Designing a nanobody against a Neolewinella thioredoxin family protein

A phenylalanine in one helix of the target, a thioredoxin family protein from Neolewinella, is the landmark of this site. Beside it lie a serine, several leucines and a neighbouring strand. All structures and outcomes here come from computer prediction, and real binding may differ.

Target sequence: MSHLSEHKSLSDSSLNLWLNQSDQQLVLVVFKADWAGGVAILKGFIDKILIEMPGVQVYWVDVESNKDLSLSFGINQIPSIIMLRDHEVVDHINGILPRRKLSARMARHL

Starting nanobody: QVQLVESGGGLVQPGRSLRLSCAASGYPVHLFNMAWYRQAPGKQRELVASISALGSTNYADSVKGRFTISRDNGKNTVYLQMNSLKPEDTAVYYCNVGLGSYWGQGTQVTVSS

Here is the predicted structure of the unmutated complex.
Amino acid sequence: MSHLSEHKSLSDSSLNLWLNQSDQQLVLVVFKADWAGGVAILKGFIDKILIEMPGVQVYWVDVESNKDLSLSFGINQIPSIIMLRDHEVVDHINGILPRRKLSARMARHL
Amino acid sequence: QVQLVESGGGLVQPGRSLRLSCAASGYPVHLFNMAWYRQAPGKQRELVASISALGSTNYADSVKGRFTISRDNGKNTVYLQMNSLKPEDTAVYYCNVGLGSYWGQGTQVTVSS
């Protein structure tokens, strides 16, 4: 069975999944690309934060494979983070924040 | 397929007001960056106003203080309130999602005496 494609609708199954999960927990959608540096550093920060902040769901999205979705969220720096909670965008971080600042931003929306 | 329908345009005298509406079909306007662009005959489309998912707004210098972008998530609609209209505001106004990914058909605004 083939999956429905984002290019037909912006309300695809992935976006709906993230929104539904955001009713129960903070969801981070992290936009990345092979050509953009710093992704490994950000992953390390997130991994350490999640040790102390259980119940946060993180999704990694490649912008080259998801151009329409990336543009719809207004992604113009890579990496970037969209935070979802209760079916809303609650934060948008361009680039990489120091770990403590990222943790503080996430904690606001638990 | 995303559908954006602009409405509220018309012919008005200088100094008057209009409110444009952009109704999105099956597309949650509160999750994404939304914008109004305009295009006058013989010119390129230009950004007029934008509103982010977080509510931050930006305006072209030519419309600051006169135009206001807003949205009503319950009606899934984005608005452009245009006050103190000038002949220079004459254009087709387009609603846009995703910094150029999807466009409506546009609504004509004509400001003339």

Numbering runs sequentially along each chain, not by an antibody scheme. At the start, binder F32 in CDR1 rests against that phenylalanine, target F73, and its neighbour S72. Also in CDR1, L31 meets target L19 and E88, H30 hydrogen-bonds to the backbone of target H87, and N33 shares a backbone hydrogen bond with S72. In CDR2, A53 and L54 lie against the target strand around V89. Every change is to the binder, and each variant is compared with the parent, the best design so far.

Is the F32->Y variant worth pursuing for binding? Result: No, it is predicted to bind worse. The parent's ring sits against target S72 and F73, whereas the variant cannot be placed reliably. Tyrosine adds only a hydroxyl, which suggests little tolerance for extra length or polarity here.

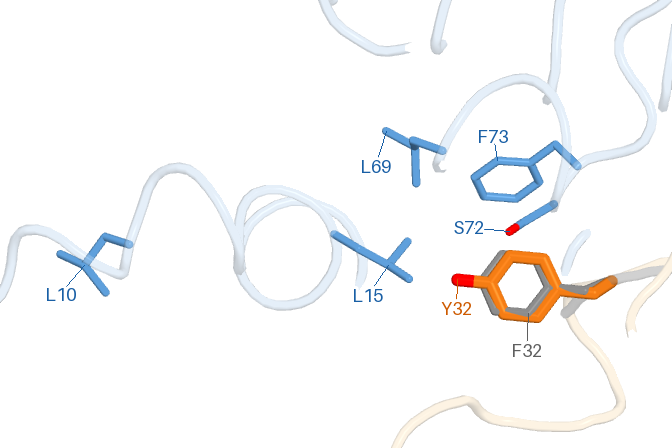
F32->Y near target L69, S72 and F73, with the old side chain gray, the new one orange and target residues blue. Dashes in these pictures mark polar contacts in a single prediction; a bond that most other predictions lack is treated as absent in the text.

Does S101->N tend to improve or spoil binding? Result: It seems to do neither in the prediction. This CDR3 serine only grazes target D68 and L71. Asparagine settles against L71, but a polar amide probably gains little from a leucine's hydrocarbon surface. The parent stays.

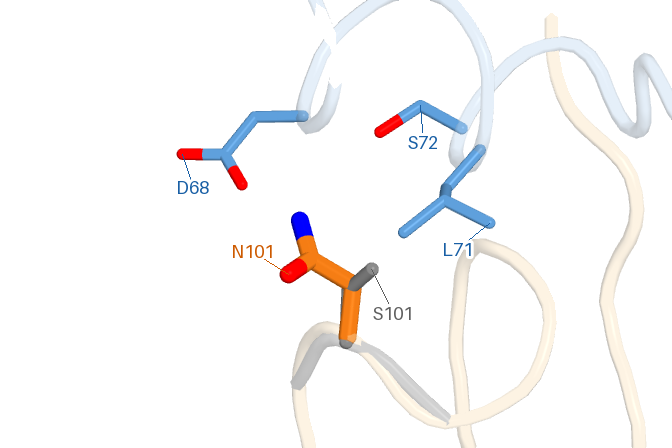
S101->N beside target D68, L71 and S72.

Do F32->W and Y102->N together weaken or strengthen the grip? Result: They greatly weaken the predicted grip. F32's contacts with target S72 and F73, and the faint touch of CDR3's Y102 on target D68, give way to an uncertain arrangement. Tryptophan may be too bulky, though the two effects cannot be separated.

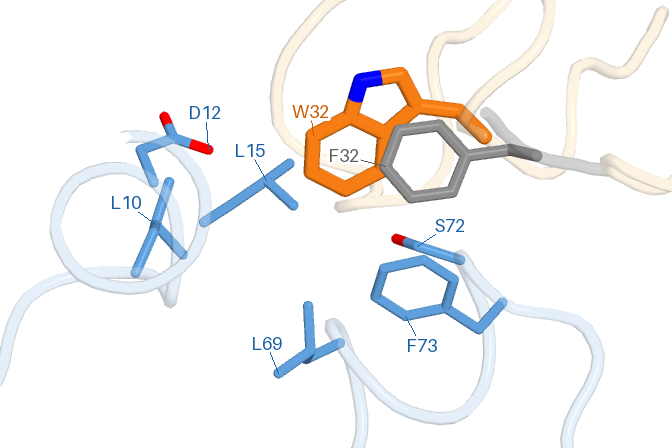
F32->W near target L15, L69, S72 and F73.

Does G26->Y sacrifice binding strength? Result: Yes, predicted strength drops. This CDR1 glycine has no lasting contact with the target, so contacts do not explain why the variant lacks a dependable binding position. Glycine allows backbone angles that other residues resist, and the loop may need that freedom.

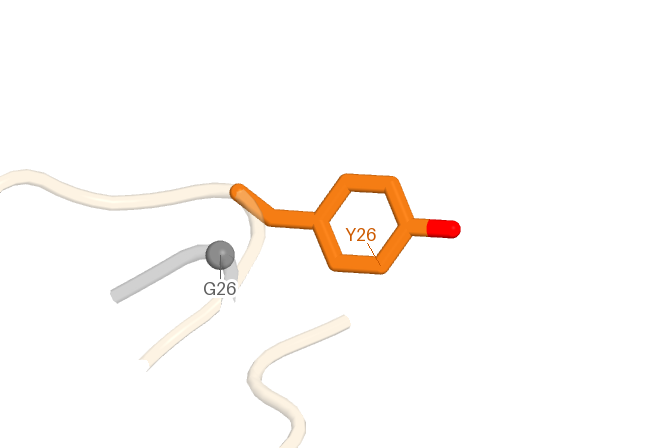
G26->Y, with no target residue close enough to be drawn.

Is L31->A worth pursuing? Result: No, it is expected to bind far worse. Leucine reaches target L19 and E88, and with alanine the complex is no longer well defined. A lone methyl group probably leaves the hydrophobic surface of L19 uncovered.

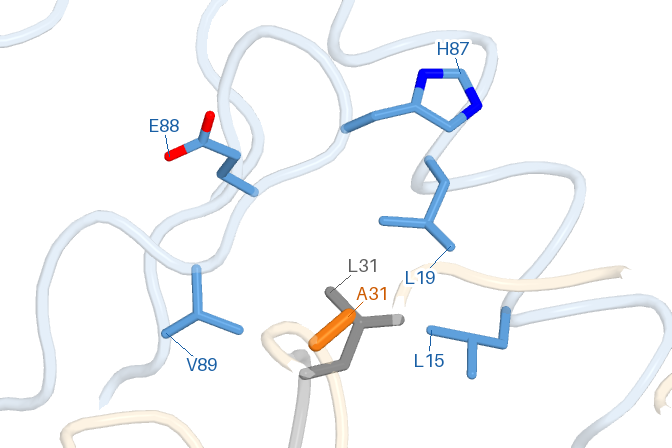
L31->A near target L15, L19, E88 and V89.

Does L54->K tend to help or harm binding? Result: It harms predicted binding severely. Leucine lies along target V89, V90 and D91, while the lysine variant finds no convincing position. The acidic D91 might seem a good partner for a positive charge, but the valines appear to favor a compact nonpolar neighbour.

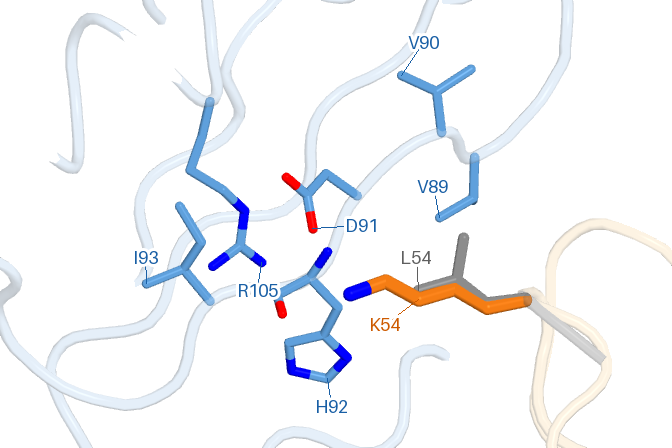
L54->K, overlaid on the parent's pose, near target V89, V90, D91 and H92.

Does F32->N loosen or tighten the binder's hold? Result: It loosens the modelled hold greatly. The ring that meets target S72 and F73 is gone, and the binder's placement becomes doubtful. A small polar amide is presumably a poor substitute for an aromatic surface against F73.

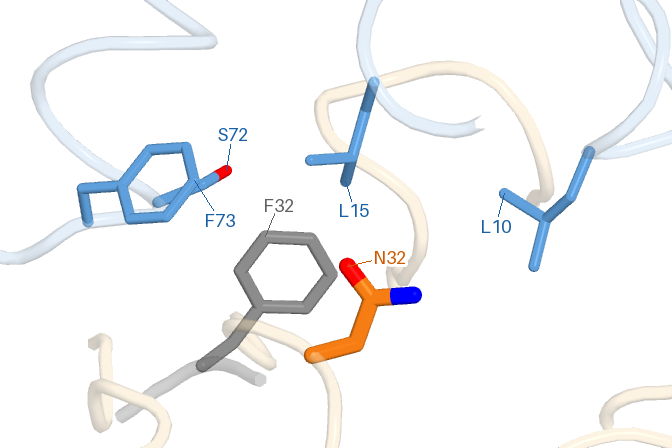
F32->N near target L10, L15, S72 and F73.

Do G26->N and F32->I together cost binding strength? Result: Yes, the predicted loss is large. G26 has no stable contact to lose, F32 has target S72 and F73, and the variant yields no trustworthy complex. Isoleucine is hydrophobic but branched rather than flat, so it may fit poorly. Both positions have suffered from single changes, so either could be responsible.

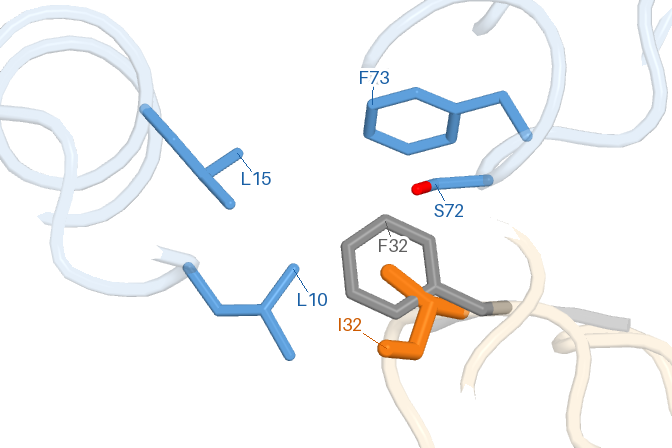
F32->I near target L10, L15, S72 and F73.

Is the Y102->W variant worth pursuing for binding? Result: Not for binding, which is predicted to be about the same. Tyrosine brushes target D68, whereas tryptophan lies against target K8, and binder L99 gains contact with target L71. Aromatic rings can rest along a lysine's carbon chain, but these new contacts bring no clear benefit. The parent stays.

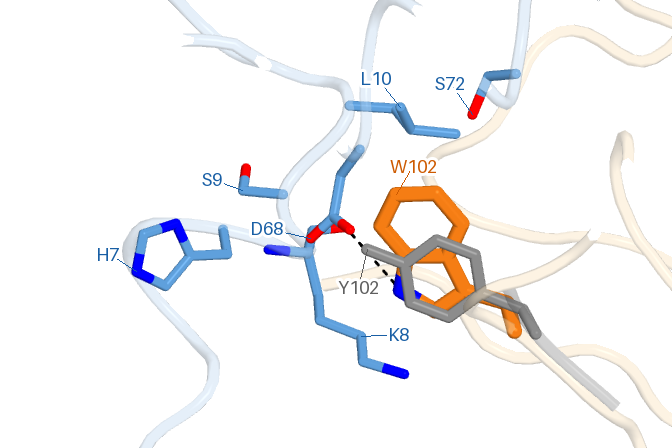
Y102->W near target K8, L10 and D68.

Does L54->Y tend to improve or spoil binding? Result: It spoils computed binding badly. Leucine's fit along target V89, V90 and D91 is replaced by no reliable fit at all. Like lysine, tyrosine is longer than leucine and has a polar tip, and either feature may be unwelcome on this strand.

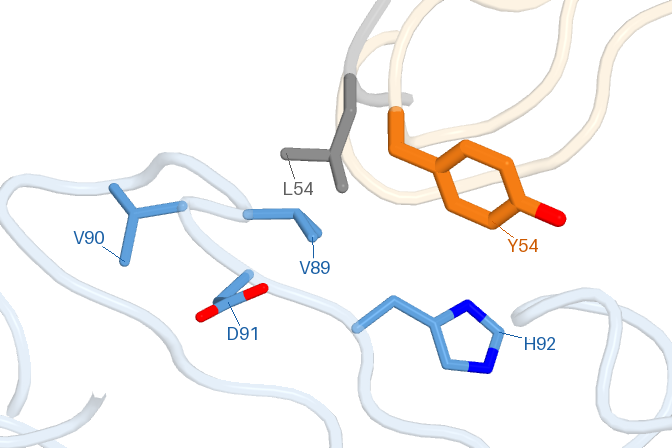
L54->Y beside target V89, V90, D91 and H92.

Do F32->M and S101->G together weaken or strengthen the grip? Result: The predicted grip is much weaker. The parent has F32 against target S72 and F73, and S101 skimming target D68 and L71, but the variant's position is unresolved. Flexible methionine may not stand in for a rigid ring, although a glycine loosening CDR3 could also contribute.

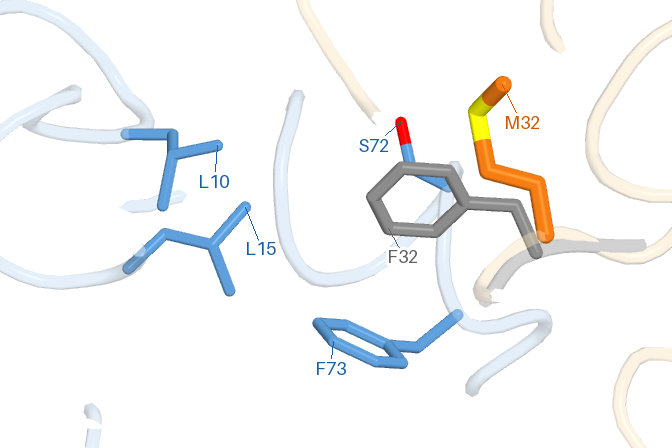
F32->M near target L10, L15, S72 and F73.

Does Y102->F sacrifice binding strength? Result: No, predicted strength is preserved. Without the hydroxyl, the ring goes from brushing target D68 to resting against it, and binder L31 picks up target L15. The hydroxyl seems dispensable, but removing it gives no clear advantage, so the parent stays.

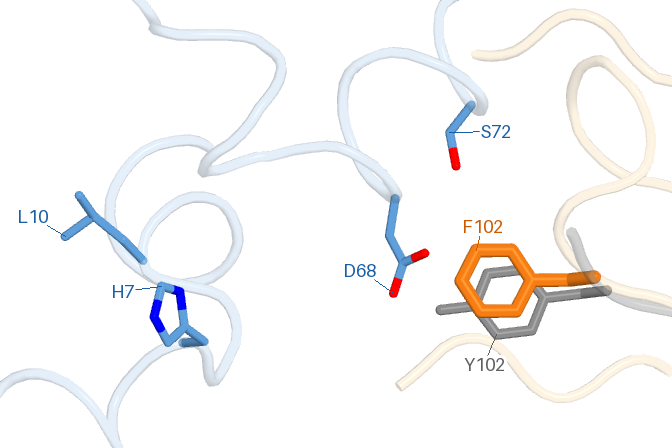
Y102->F near target H7, L10, D68 and S72.

Is the variant with L31->T and N33->M worth pursuing? Result: No, its predicted binding is far worse. Neither L31's contact with target L19 and E88 nor N33's backbone bond to target S72 can be confirmed afterwards. Threonine, like alanine, may be too short, but methionine's share of the loss is unknown.

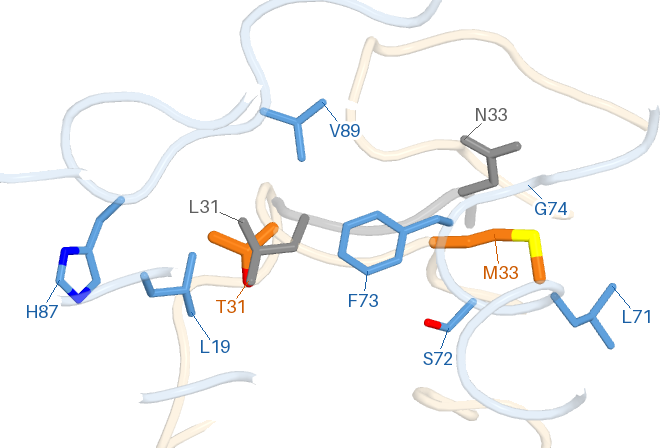
L31->T and N33->M near target L19, S72, F73 and V89.

Does L31->N tend to help or harm binding? Result: It does great harm in the prediction. The leucine against target L19 and E88 becomes a polar residue of roughly similar shape, and the binder has no dependable placement. Taken with alanine, this suggests the position needs both reach and hydrophobic character.

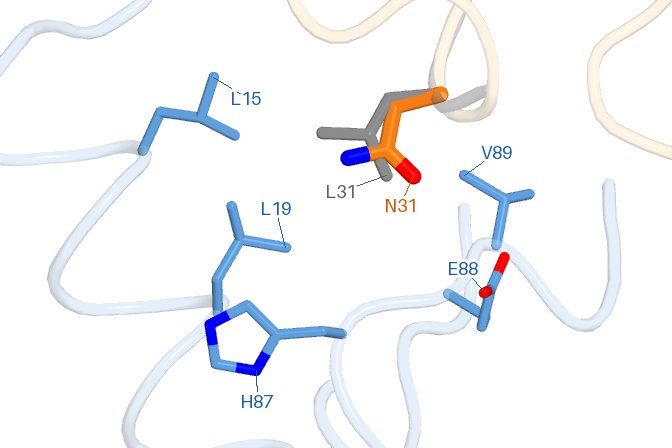
L31->N, overlaid on the parent's pose, near target L15, L19 and E88.

Does S101->V weaken or strengthen the grip? Result: It strengthens the predicted grip. Where serine only grazes target D68 and L71, valine sits against both, and binder L31 gains target L15. Valine's methyl groups plausibly suit L71 better than the polar serine or asparagine do. The L15 contact also appears with Y102->F without benefit, making it a less likely cause. This variant becomes the parent.

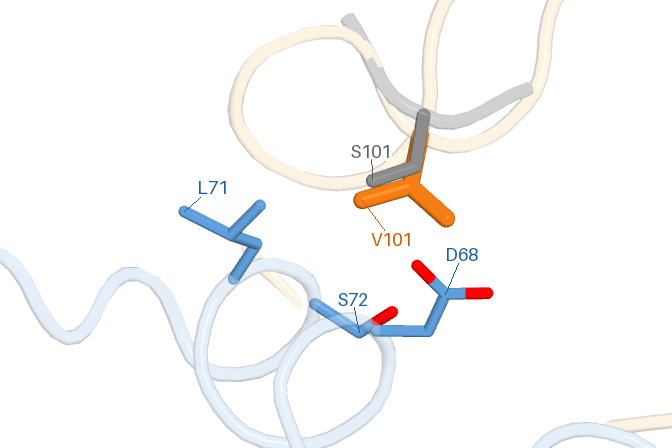
S101->V beside target D68, L71 and S72.

Do N33->Q and V97->G together sacrifice binding strength? Result: No, predicted strength improves greatly. Glutamine keeps the backbone hydrogen bond to target S72, while position 97 in CDR3 loses its faint touch on that residue. The gains appear elsewhere: binder Y27 now meets S72, and binder L99 meets target G74. Removing valine's bulk or lengthening the amide may let the loops settle closer, but neither change is tested alone. Both are carried forward with V101 as the new parent.

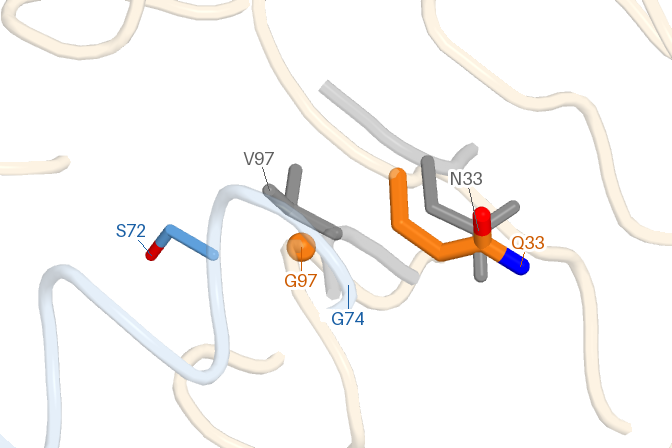
N33->Q and V97->G near target S72 and G74.

Is the variant with G26->S and S52->N worth pursuing? Result: No, it is expected to bind far worse. Neither G26 nor S52, in CDR2, touches the target consistently, so contacts cannot explain why the complex becomes uncertain. Altered loop shape is possible, in keeping with the other replacements of G26, though S52->N may also matter. The parent stays.

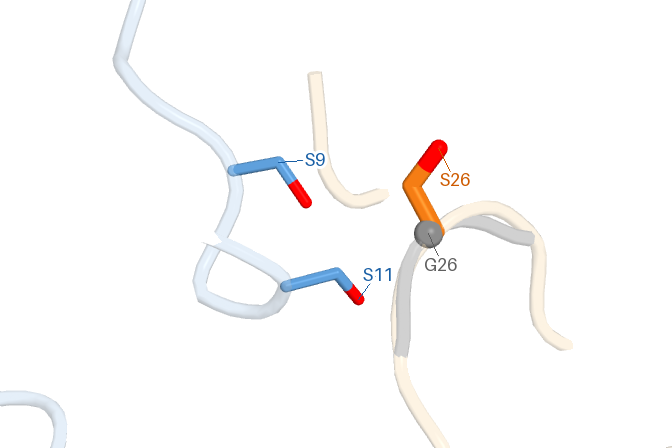
G26->S, overlaid on the parent's pose, near target S9 and S11.

The best design overall carries N33->Q, V97->G and S101->V. It is predicted to bind far better than the starting nanobody, with a confidently modelled interface.

Final nanobody: QVQLVESGGGLVQPGRSLRLSCAASGYPVHLFQMAWYRQAPGKQRELVASISALGSTNYADSVKGRFTISRDNGKNTVYLQMNSLKPEDTAVYYCNGGLGVYWGQGTQVTVSS

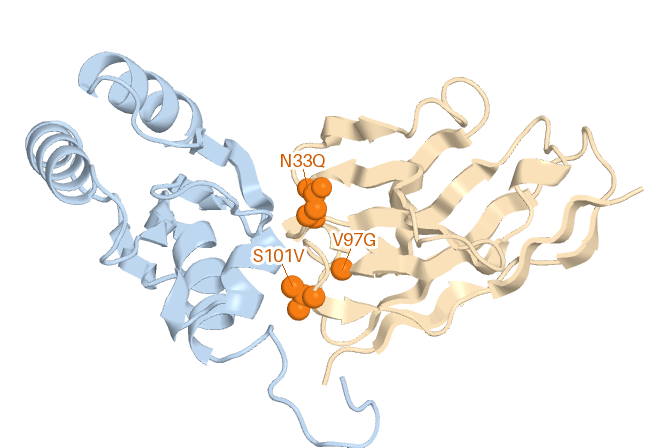
The final complex, with the target pale blue, the binder pale orange and the side chains that differ from the start as orange spheres.

For this target, the predictions favor a hydrophobic centre with closely matched shapes. They favor phenylalanine at binder position 32, against target L69, S72 and F73; leucine at 31, against target L15, L19, E88 and V89; and leucine at 54, along the target strand from V89 to H92, with binder A53 alongside. Hydrogen bonds surround this centre, from binder Y27 to target S72, from binder H30 to the backbone of target H87, and between backbones from binder Q33 and L99 to target S72 and L71, respectively.

In CDR3, the predictions favor a small nonpolar valine at 101, against target D68 and L71, and they favor glycine at 97 as a pair with glutamine at 33. Position 102 accepts tyrosine, phenylalanine or tryptophan about equally. They argue against short or polar residues at 31, long polar-tipped ones at 54, any of the tested replacements for F32, and giving up G26, even though it makes no steady contact.